# Swapping residues in an antibody against a Bacilli acetyltransferase

Our target was an acetyltransferase from Bacilli: MDYVINNLLPSHEALQELYLSVGWHIYVARNKNMQLLLKNAYTYVTAWHDEQLIGLCRVISDGLTIAYIQDILIRPEFQNKGLGSHLIKDISQQLEGMRQIVLITDATSETIAFYKANQLKVLDE

Our starting antibody Fv, numbered sequentially along each chain: VH: QVQLQQSGAELVRPGTSVKVSCKASGYTFTRFNMEWIKQRPGQGLEWIGVIDPSDGETNYNEKFRVKATLTADKSSSTAYMQLSSLTSDDSAVYFCAREGFDYWGQGTLVTVSA VL: DIVMTQAAPSVPVTPGESVSISCRSSKSLPIGPNIVSVFWFLQRPGQSPQVLIYRASKRASGVPDRFSGSGSGTAFTLRISRVEAEDVGVYYCMQYNHSTGTFGSGTRLEIK

The two are predicted to dock like this:
Amino acid sequence: MDYVINNLLPSHEALQELYLSVGWHIYVARNKNMQLLLKNAYTYVTAWHDEQLIGLCRVISDGLTIAYIQDILIRPEFQNKGLGSHLIKDISQQLEGMRQIVLITDATSETIAFYKANQLKVLDE
Amino acid sequence: QVQLQQSGAELVRPGTSVKVSCKASGYTFTRFNMEWIKQRPGQGLEWIGVIDPSDGETNYNEKFRVKATLTADKSSSTAYMQLSSLTSDDSAVYFCAREGFDYWGQGTLVTVSA
Amino acid sequence: DIVMTQAAPSVPVTPGESVSISCRSSKSLPIGPNIVSVFWFLQRPGQSPQVLIYRASKRASGVPDRFSGSGSGTAFTLRISRVEAEDVGVYYCMQYNHSTGTFGSGTRLEIK
């Protein structure tokens, strides 16, 4: 599966398409300018295949101690093919030196299994 | 195959305006931003600005903020750059390029002559 | 803002040999927490520029492996091994960050 990972800013429509493809309708409904999600992020990476935005990872952080991975989105047809791990790896390299890297996600079996496979641990109560 | 076809050469008088077009084909026009670049004869490249054709949002090199106006027409898959208050310094070849710079138009020569 | 400097306006080379073209930024790149976004372009006479390298070191699709990019911080290099006649033209570096770009002044590759 050929894809390219870069930090080019996708168009508003490309971002809408990605967010809608994974069912994140609230982000689309609430944000007239989707590019601001990335412009205001601490950092992000995007993934492209056949001129289509297929994945995104964006981070919120103070730049010093903690980084919060806000979104990891992958179009359904590209899931379970290693792209998520590549996005996390690229982001983790940019976050070298952070004391804590965290995210909050749905506690579904599928979601938990994905993040465990990428060296993240579920925090106990 | 991705193609960016620009409008033909322009010979214009100082103080007037000109509008250069860049018609995209072979991809979904609204999924990629469009960049504009200036090259004076025998000189290097200058980045003018970028437009998101899906919503019309722009960002300009401050040098060109007053000089250039970028627009896009989704129905015709065409990006436009208008140059205003033309002077001899505006004589150049102007390129459009798709975000990522993997595809470029052929360039449009604008000559400002008294 | 950021200035990209290509100190050599031209570089002579013998076909079959290797050459390096240098580009220096006025500020360390990337600006802020980001991946580096430095491009290299070739513009052959009478043609539009074509991208060779993105992200300082990644070859664009269809670009021969004899082109390679390297560098970080303020110093970036394009290396062309086994130079061919078709490589003649002007090479530009460019930094592109947050939808804002700045080109270097260009370096002309000339065959001896």
């Amino acid at each position: 599966m050929d894809y390219v990972i870069n930090n080019l800013l996708p168009s508003h429509e490309a971002l809408q398409e990605l967010y809608l493809s994974v069912g994140w309708h609230i982000y689309v409904a609430r944000n007239k300018n989707m590019q601001l999600l990335l412009k205001n992020a601490y950092t992000y990476v995007t993934a492209w295949h056949d001129e289509q935005l297929i994945g995104l990872c964006r981070v919120i952080s103070d730049g010093l101690t903690i980084a919060y991975i806000q979104d990891i989105l992958i179009r359904p047809e590209f899931q379970n093919k290693g792209l998520g791990s590549h996005l996390i790896k690229d982001i983790s390299q940019q976050l070298e030196g952070m004391r804590q890297i965290v995210l909050i996600t749905d506690a579904t079996s599928e979601t938990i299994a994905f993040y465990k496979a990428n060296q993240l641990k579920v925090l106990d109560e | 195959q991705v193609q960016l076809q620009q409008s033909g050469a322009e010979l214009v008088r100082p103080g007037t305006s000109v509008k250069v077009s860049c018609k995209a084909s072979g991809y979904t026009f609204t999924r990629f931003n469009m960049e504009w670049i200036k090259q004076r004869p025998g000189q290097g490249l200058e980045w003018i600005g970028v437009i998101d054709p899906s919503d019309g949002e722009t960002n300009y090199n401050e040098k060109f903020r007053v000089k250039a106006t970028l627009t896009a027409d989704k129905s015709s898959s065409t990006a436009y750059m208008q140059l205003s208050s033309l002077t001899s310094d505006d004589s150049a070849v102007y390129f459009c390029a798709r975000e990522g710079f993997d595809y470029w138009g052929q360039g449009t020569l604008v000559t400002v002559s008294a | 803002d950021i200035v990209m400097t290509q100190a050599a306006p031209s570089v002579p080379v013998t076909p079959g040999e290797s050459v390096s073209i240098s580009c220096r930024s006025s500020k360390s790149l990337p600006i802020g927490p980001n991946i580096v976004s430095v491009f290299w372009f070739l513009q052959r006479p009478g043609q539009s520029p074509q991208v060779l390298i993105y992200r300082a070191s990644k070859r664009a699709s269809g670009v021969p492996d004899r082109f390679s990019g390297s560098g970080s911080g303020t110093a970036f290099t394009l290396r062309i091994s086994r130079v061919e006649a078709e490589d003649v033209g002007v090479y530009y570096c460019m930094q592109y960050n947050h939808s804002t770009g700045t080109f270097g002044s260009g370096t002309r590759l000339e065959i001896k």

Every structure and outcome you will meet was computed, and none was measured in an assay.

## 1. Heavy Thr30Asn + Ser54His

Within the binder, heavy Thr30Asn + Ser54His sharply decreased predicted affinity relative to the template, our best design so far. Thr30, in CDR-H1, and Ser54, in CDR-H2, had both hydrogen-bonded to target Glu13, early in a helix. The candidate had no reliable pose. Larger side chains may have crowded this spot, though we could not blame either swap alone.

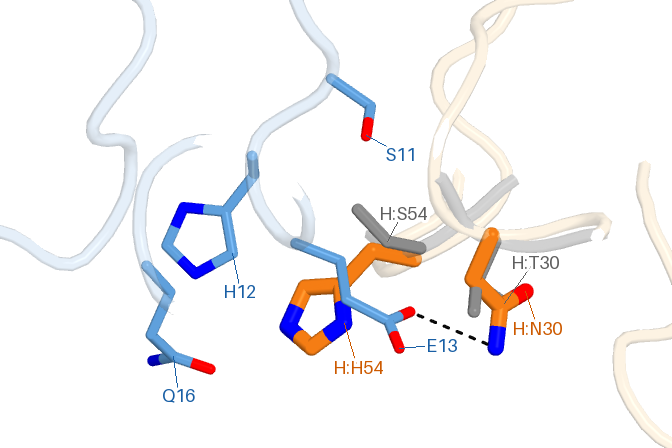
Heavy Thr30Asn + Ser54His near target Ser11, His12 and Glu13, with old side chains gray, new ones orange and target residues blue. Throughout, dashed lines are the polar contacts of just the one model drawn; the discussion ignores those that don't recur across predictions.

## 2. Heavy Asn33Gln + Ser54Arg

With heavy Asn33Gln + Ser54Arg in place, the binder was predicted to fall far short of the template. Asn33, in CDR-H1, had hydrogen-bonded to the backbone of target Leu9, and Ser54 to that of Glu13. Again, placement became uncertain. Arginine beside a glutamate sounds attractive, but perhaps position 54 had no room for it.

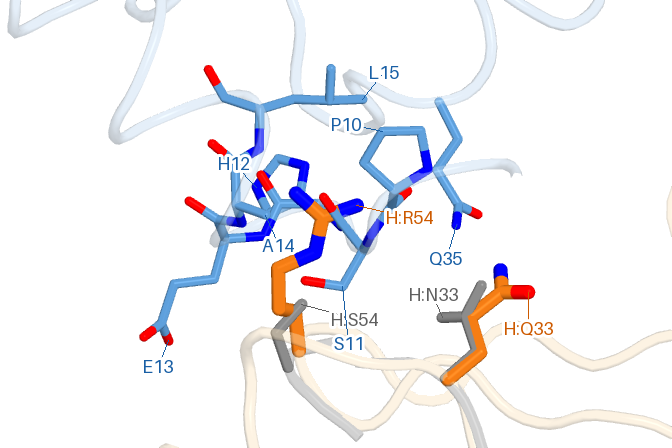
Heavy Asn33Gln + Ser54Arg laid onto the template's pose, near target Ser11, Glu13 and Gln35.

## 3. Heavy Arg31Tyr + Phe32His

Heavy Arg31Tyr + Phe32His sent predicted binding far below the template's. Consider what these CDR-H1 residues had been doing: Arg31 formed a salt bridge with target Glu17, while Phe32 lay against target Trp48 and Glu51. Tyrosine carries no positive charge, and histidine offers less hydrophobic surface. Either could have mattered, and no dependable pose emerged.

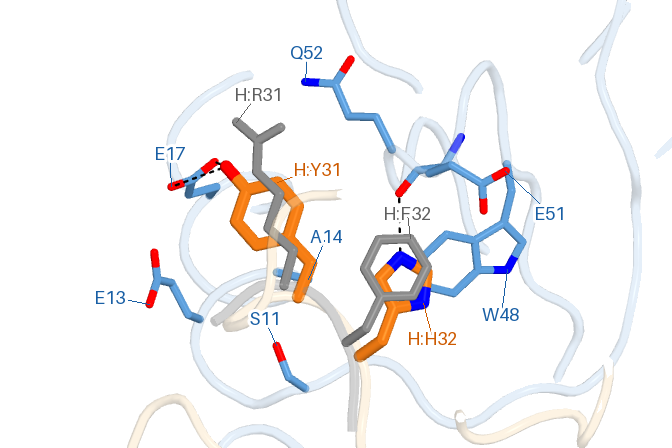
Heavy Arg31Tyr + Phe32His near target Glu17, Trp48 and Glu51.

## 4. Heavy Arg31Leu

Binding-wise, the heavy Arg31Leu candidate was predicted to be severely impaired. Here we had one swap on its own, and it was enough to leave the pose unresolved. Leucine, like tyrosine, cannot form a salt bridge with target Glu17, so the charge was probably what counted.

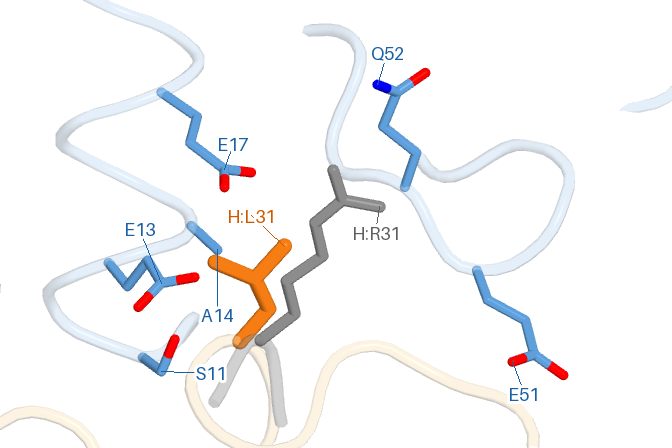
Heavy Arg31Leu laid onto the template's pose, near target Glu13, Ala14 and Glu17.

## 5. Heavy Gly26Pro

The heavy Gly26Pro swap left predicted affinity about the same. This CDR-H1 glycine had only grazed target Glu51, and proline made no consistent contact. Elsewhere, light Ser37 gained a hydrogen bond to target Asn7, without evident benefit. The edge of the interface seemed to tolerate a stiffer backbone here, but we kept the starting template.

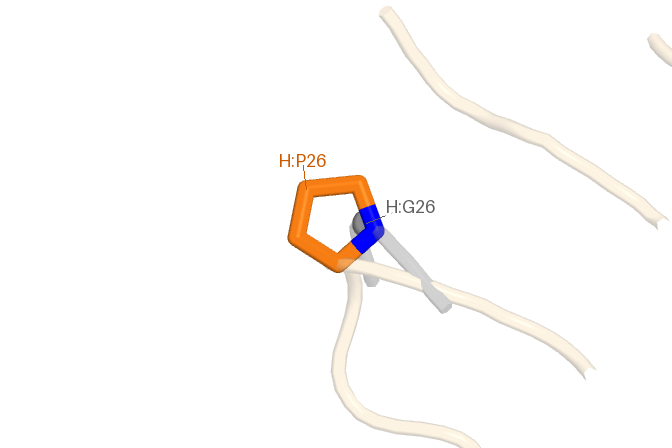
Heavy Gly26Pro, with no target residue close enough to draw.

## 6. Heavy Gly100Ser + light Arg55Pro

With heavy Gly100Ser + light Arg55Pro, the binder badly underperformed the template in the prediction. Gly100, in CDR-H3, had scarcely reached target Leu8. Arg55, in CDR-L2, had been much busier, hydrogen-bonding to the backbone of target Ile5, resting on Asn6 and forming a salt bridge with Asp90. Without a trustworthy pose, the missing arginine was only our likelier suspect.

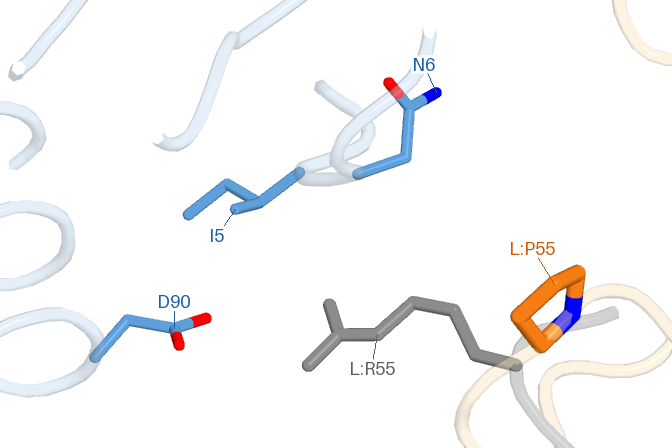
Light Arg55Pro laid onto the template's pose, near target Ile5, Asn6 and Asp90.

## 7. Heavy Asp52Ser + light Arg55His

For heavy Asp52Ser + light Arg55His, computed binding was far down on the template. Asp52, in CDR-H2, had hydrogen-bonded to target Gln35 and the backbone of His12. Its negative charge plausibly suited that helix's start, and serine lacks it. At light 55, histidine is shorter than arginine and mostly neutral. With no settled pose, both explanations stayed open.

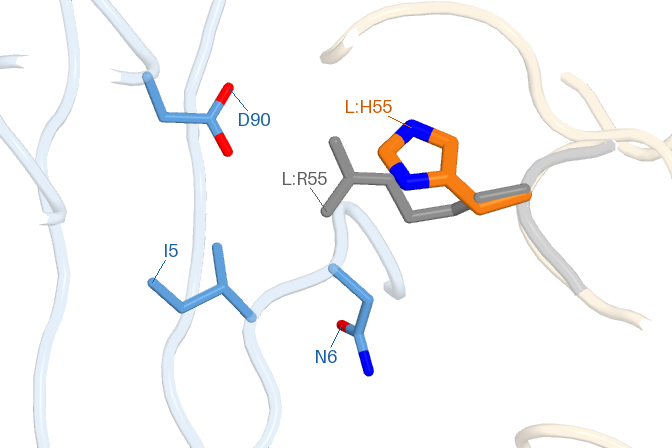
Light Arg55His laid onto the template's pose, near target Ile5, Asn6 and Asp90.

## 8. Heavy Glu57Ala + light Arg55Phe

The heavy Glu57Ala + light Arg55Phe candidate was greatly impaired in predicted binding. Glu57, in CDR-H2, had merely brushed target Asn33, and the candidate could not be placed reliably. Notice that proline, histidine and phenylalanine at light 55 all lacked arginine's long, charged reach toward target Asp90. That was suggestive, although each came with a second swap.

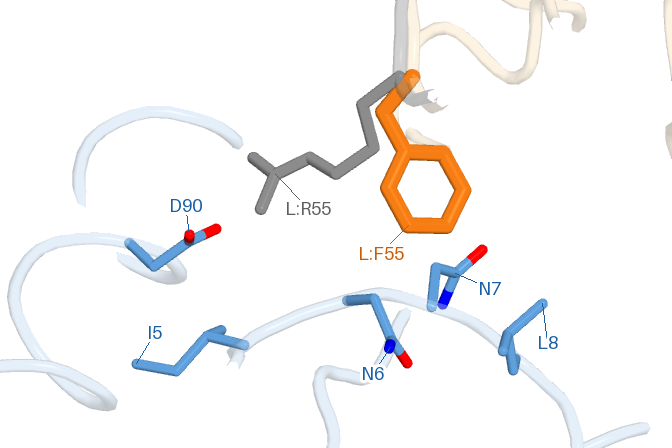
Light Arg55Phe near target Ile5, Asn6 and Asp90.

## 9. Light Ile35Asn

Within the binder, light Ile35Asn increased predicted affinity, giving us a new template. In CDR-L1, isoleucine had packed against target Asn6 and Asn7, its backbone hydrogen-bonding to Asn7. Asparagine only skimmed Asn7 and the Tyr42 to Tyr44 strand.

Neighboring light Pro33 and Asn34 lost hydrogen bonds, while heavy Arg31 gained packing on target Ala14 and heavy Asn33 bonded to target Gln35. The local contacts did not explain the gain; perhaps the whole binder had settled differently.

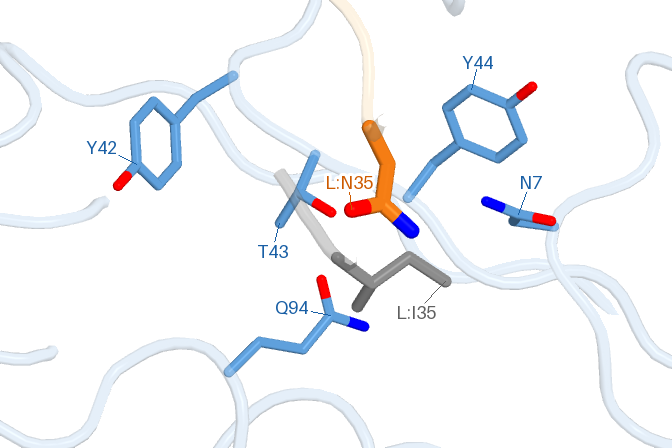
Light Ile35Asn near target Asn7, Tyr42, Thr43 and Tyr44, with the old binder laid onto the new pose.

## 10. Heavy Asp55Ser + light Asn34His

With heavy Asp55Ser + light Asn34His in place, the binder was predicted to outperform the template, and we carried both forward. Serine, in CDR-H2, lay against target His12 as aspartate had. In CDR-L1, Asn34 had hardly met target Tyr42, whereas histidine packed against it and hydrogen-bonded to both Tyr42 and Thr43, partly through its backbone. Light Val36 also gained a backbone hydrogen bond to target Asn7.

A polar ring suits a tyrosine neighbor, making histidine the plausible contributor, but the swaps were never separated.

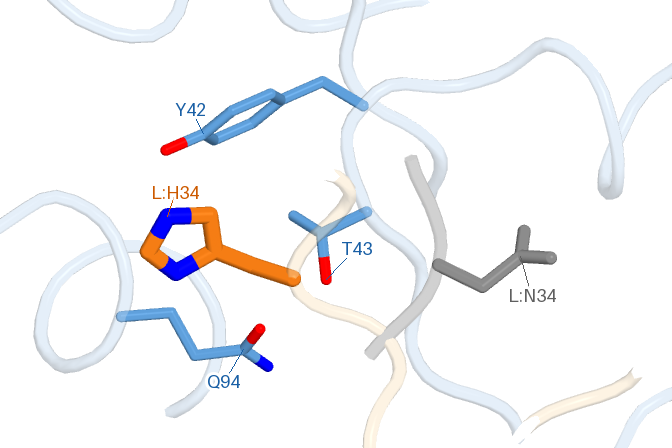
Light Asn34His near target Tyr42 and Thr43, with the old binder laid onto the new pose.

## 11. Heavy Tyr27Ser + Glu57Arg

Heavy Tyr27Ser + Glu57Arg drove predicted binding far below the template's. Tyr27 had only a fleeting contact with target Glu51, as did Glu57 with target Asn33, so direct contacts hardly explained why no clear pose remained. Tyr27 may have supported CDR-H1 from within, or losing Glu57's negative charge may have hurt, both here and in candidate 8.

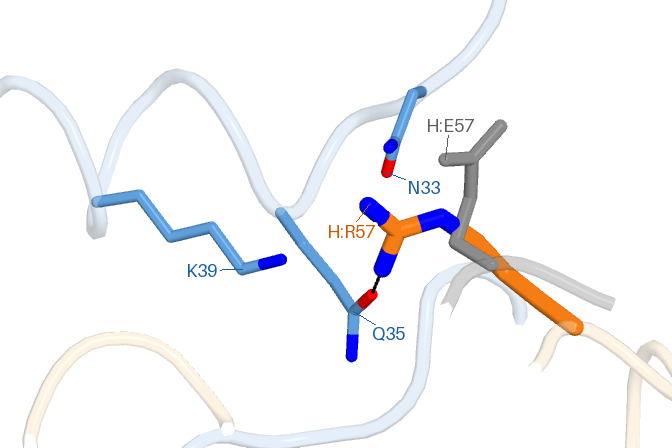
Heavy Glu57Arg near target Asn33, Gln35 and Lys39.

## 12. Heavy Thr30Leu + Asp52Leu

In binding terms, the heavy Thr30Leu + Asp52Leu candidate was predicted to be much worse. Thr30 had hydrogen-bonded to target Ser11 and Glu13, and Asp52 to target His12 and Gln35. The new pose was uncertain, but leucine side chains cannot make hydrogen bonds. Together with candidates 1 and 7, this suggested that the patch needed its particular polar partners.

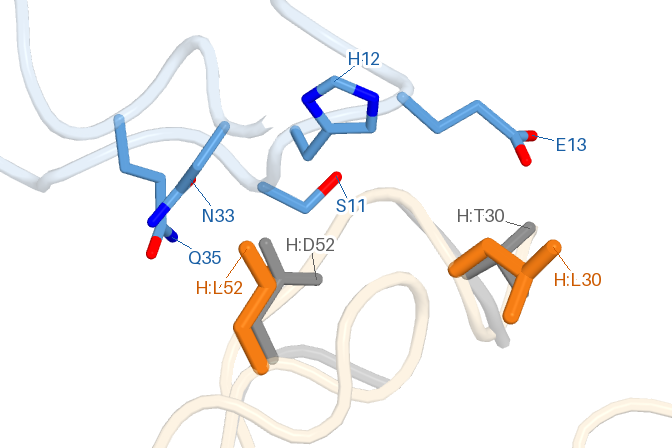
Heavy Thr30Leu + Asp52Leu laid onto the template's pose, near target Ser11, His12, Glu13 and Gln35.

## 13. Light Val36Pro

The light Val36Pro swap did not appreciably alter predicted affinity, so the template stood. Proline gave up valine's backbone hydrogen bond to target Asn7, and light His34 and Asn35 lost their packing on target Tyr42 and Tyr44. In exchange, light Ser37 bonded to Asn7 and light Phe39 met target Leu8. Gains and losses apparently balanced.

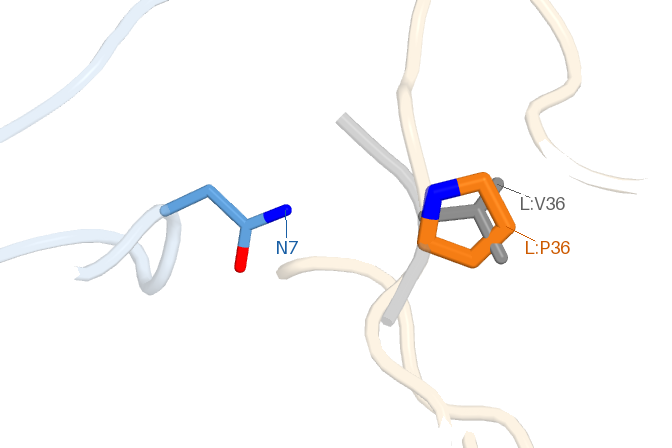
Light Val36Pro near target Asn7.

## 14. Heavy Asn33Gln + Glu99Thr

With heavy Asn33Gln + Glu99Thr, the binder beat the template in predicted binding, and we kept both swaps. Gln33 preserved the hydrogen bond to target Gln35, and Thr99, in CDR-H3, still packed on target Leu8. Both positions lost their hydrogen bonds to the backbone of target Leu9, while light Tyr96 gained contact with Leu8.

Removing a charge beside two leucines may have helped, though neither swap was isolated. Asn33Gln had also appeared in candidate 2, which now pointed toward Ser54Arg as the trouble there, albeit on a different template.

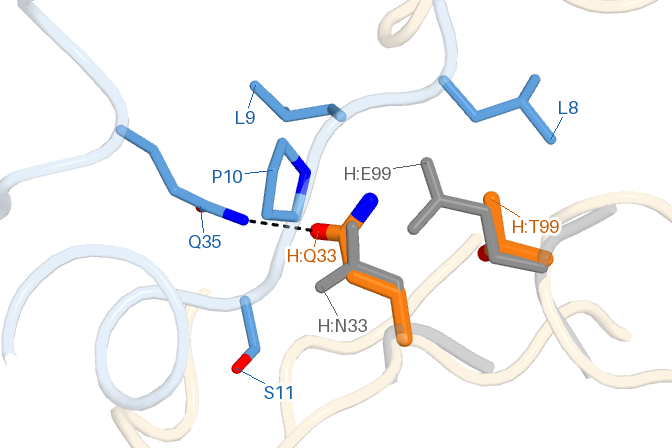
Heavy Asn33Gln + Glu99Thr near target Leu8, Leu9 and Gln35.

## What this target wants from a binder

Our best design combined heavy Asn33Gln + Asp55Ser + Glu99Thr with light Asn34His + Ile35Asn. It had a confidently modelled interface and far better predicted binding than the start.

Its sequence was: VH: QVQLQQSGAELVRPGTSVKVSCKASGYTFTRFQMEWIKQRPGQGLEWIGVIDPSSGETNYNEKFRVKATLTADKSSSTAYMQLSSLTSDDSAVYFCARTGFDYWGQGTLVTVSA VL: DIVMTQAAPSVPVTPGESVSISCRSSKSLPIGPHNVSVFWFLQRPGQSPQVLIYRASKRASGVPDRFSGSGSGTAFTLRISRVEAEDVGVYYCMQYNHSTGTFGSGTRLEIK

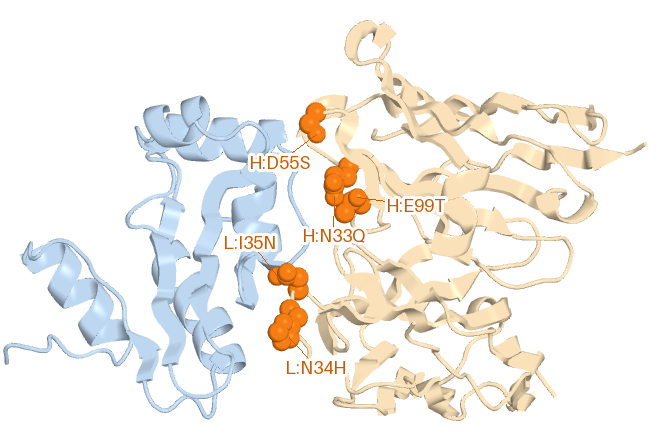
The whole final complex, with the target pale blue, the binder pale orange and side chains that differ from the start as orange spheres.

So what should you take away? The predictions favored arginines facing the target's acidic residues, most clearly heavy Arg31 at Glu17 and probably light Arg55 at Asp90. Heavy Arg98 also paired with target Glu51, though it was never varied. Around target Ser11 to Glu13 and Gln35, they favored compact polar side chains at heavy 30, 52 and 54, with an amide at heavy 33.

Along the target's Tyr42 to Tyr44 strand, they favored light Asn35 and, less certainly, His34. Target Leu8 appeared to suit uncharged neighbors, heavy Thr99 and light Tyr96, while heavy Phe32 retained its aromatic packing on target Trp48.

The predictions argued against neutralizing heavy 31 or light 55, or putting bulky or greasy side chains against the polar start of the His12 helix. They also gave us reason for caution at heavy Tyr27 and Glu57, where slight contact was no guarantee that a swap would be tolerated.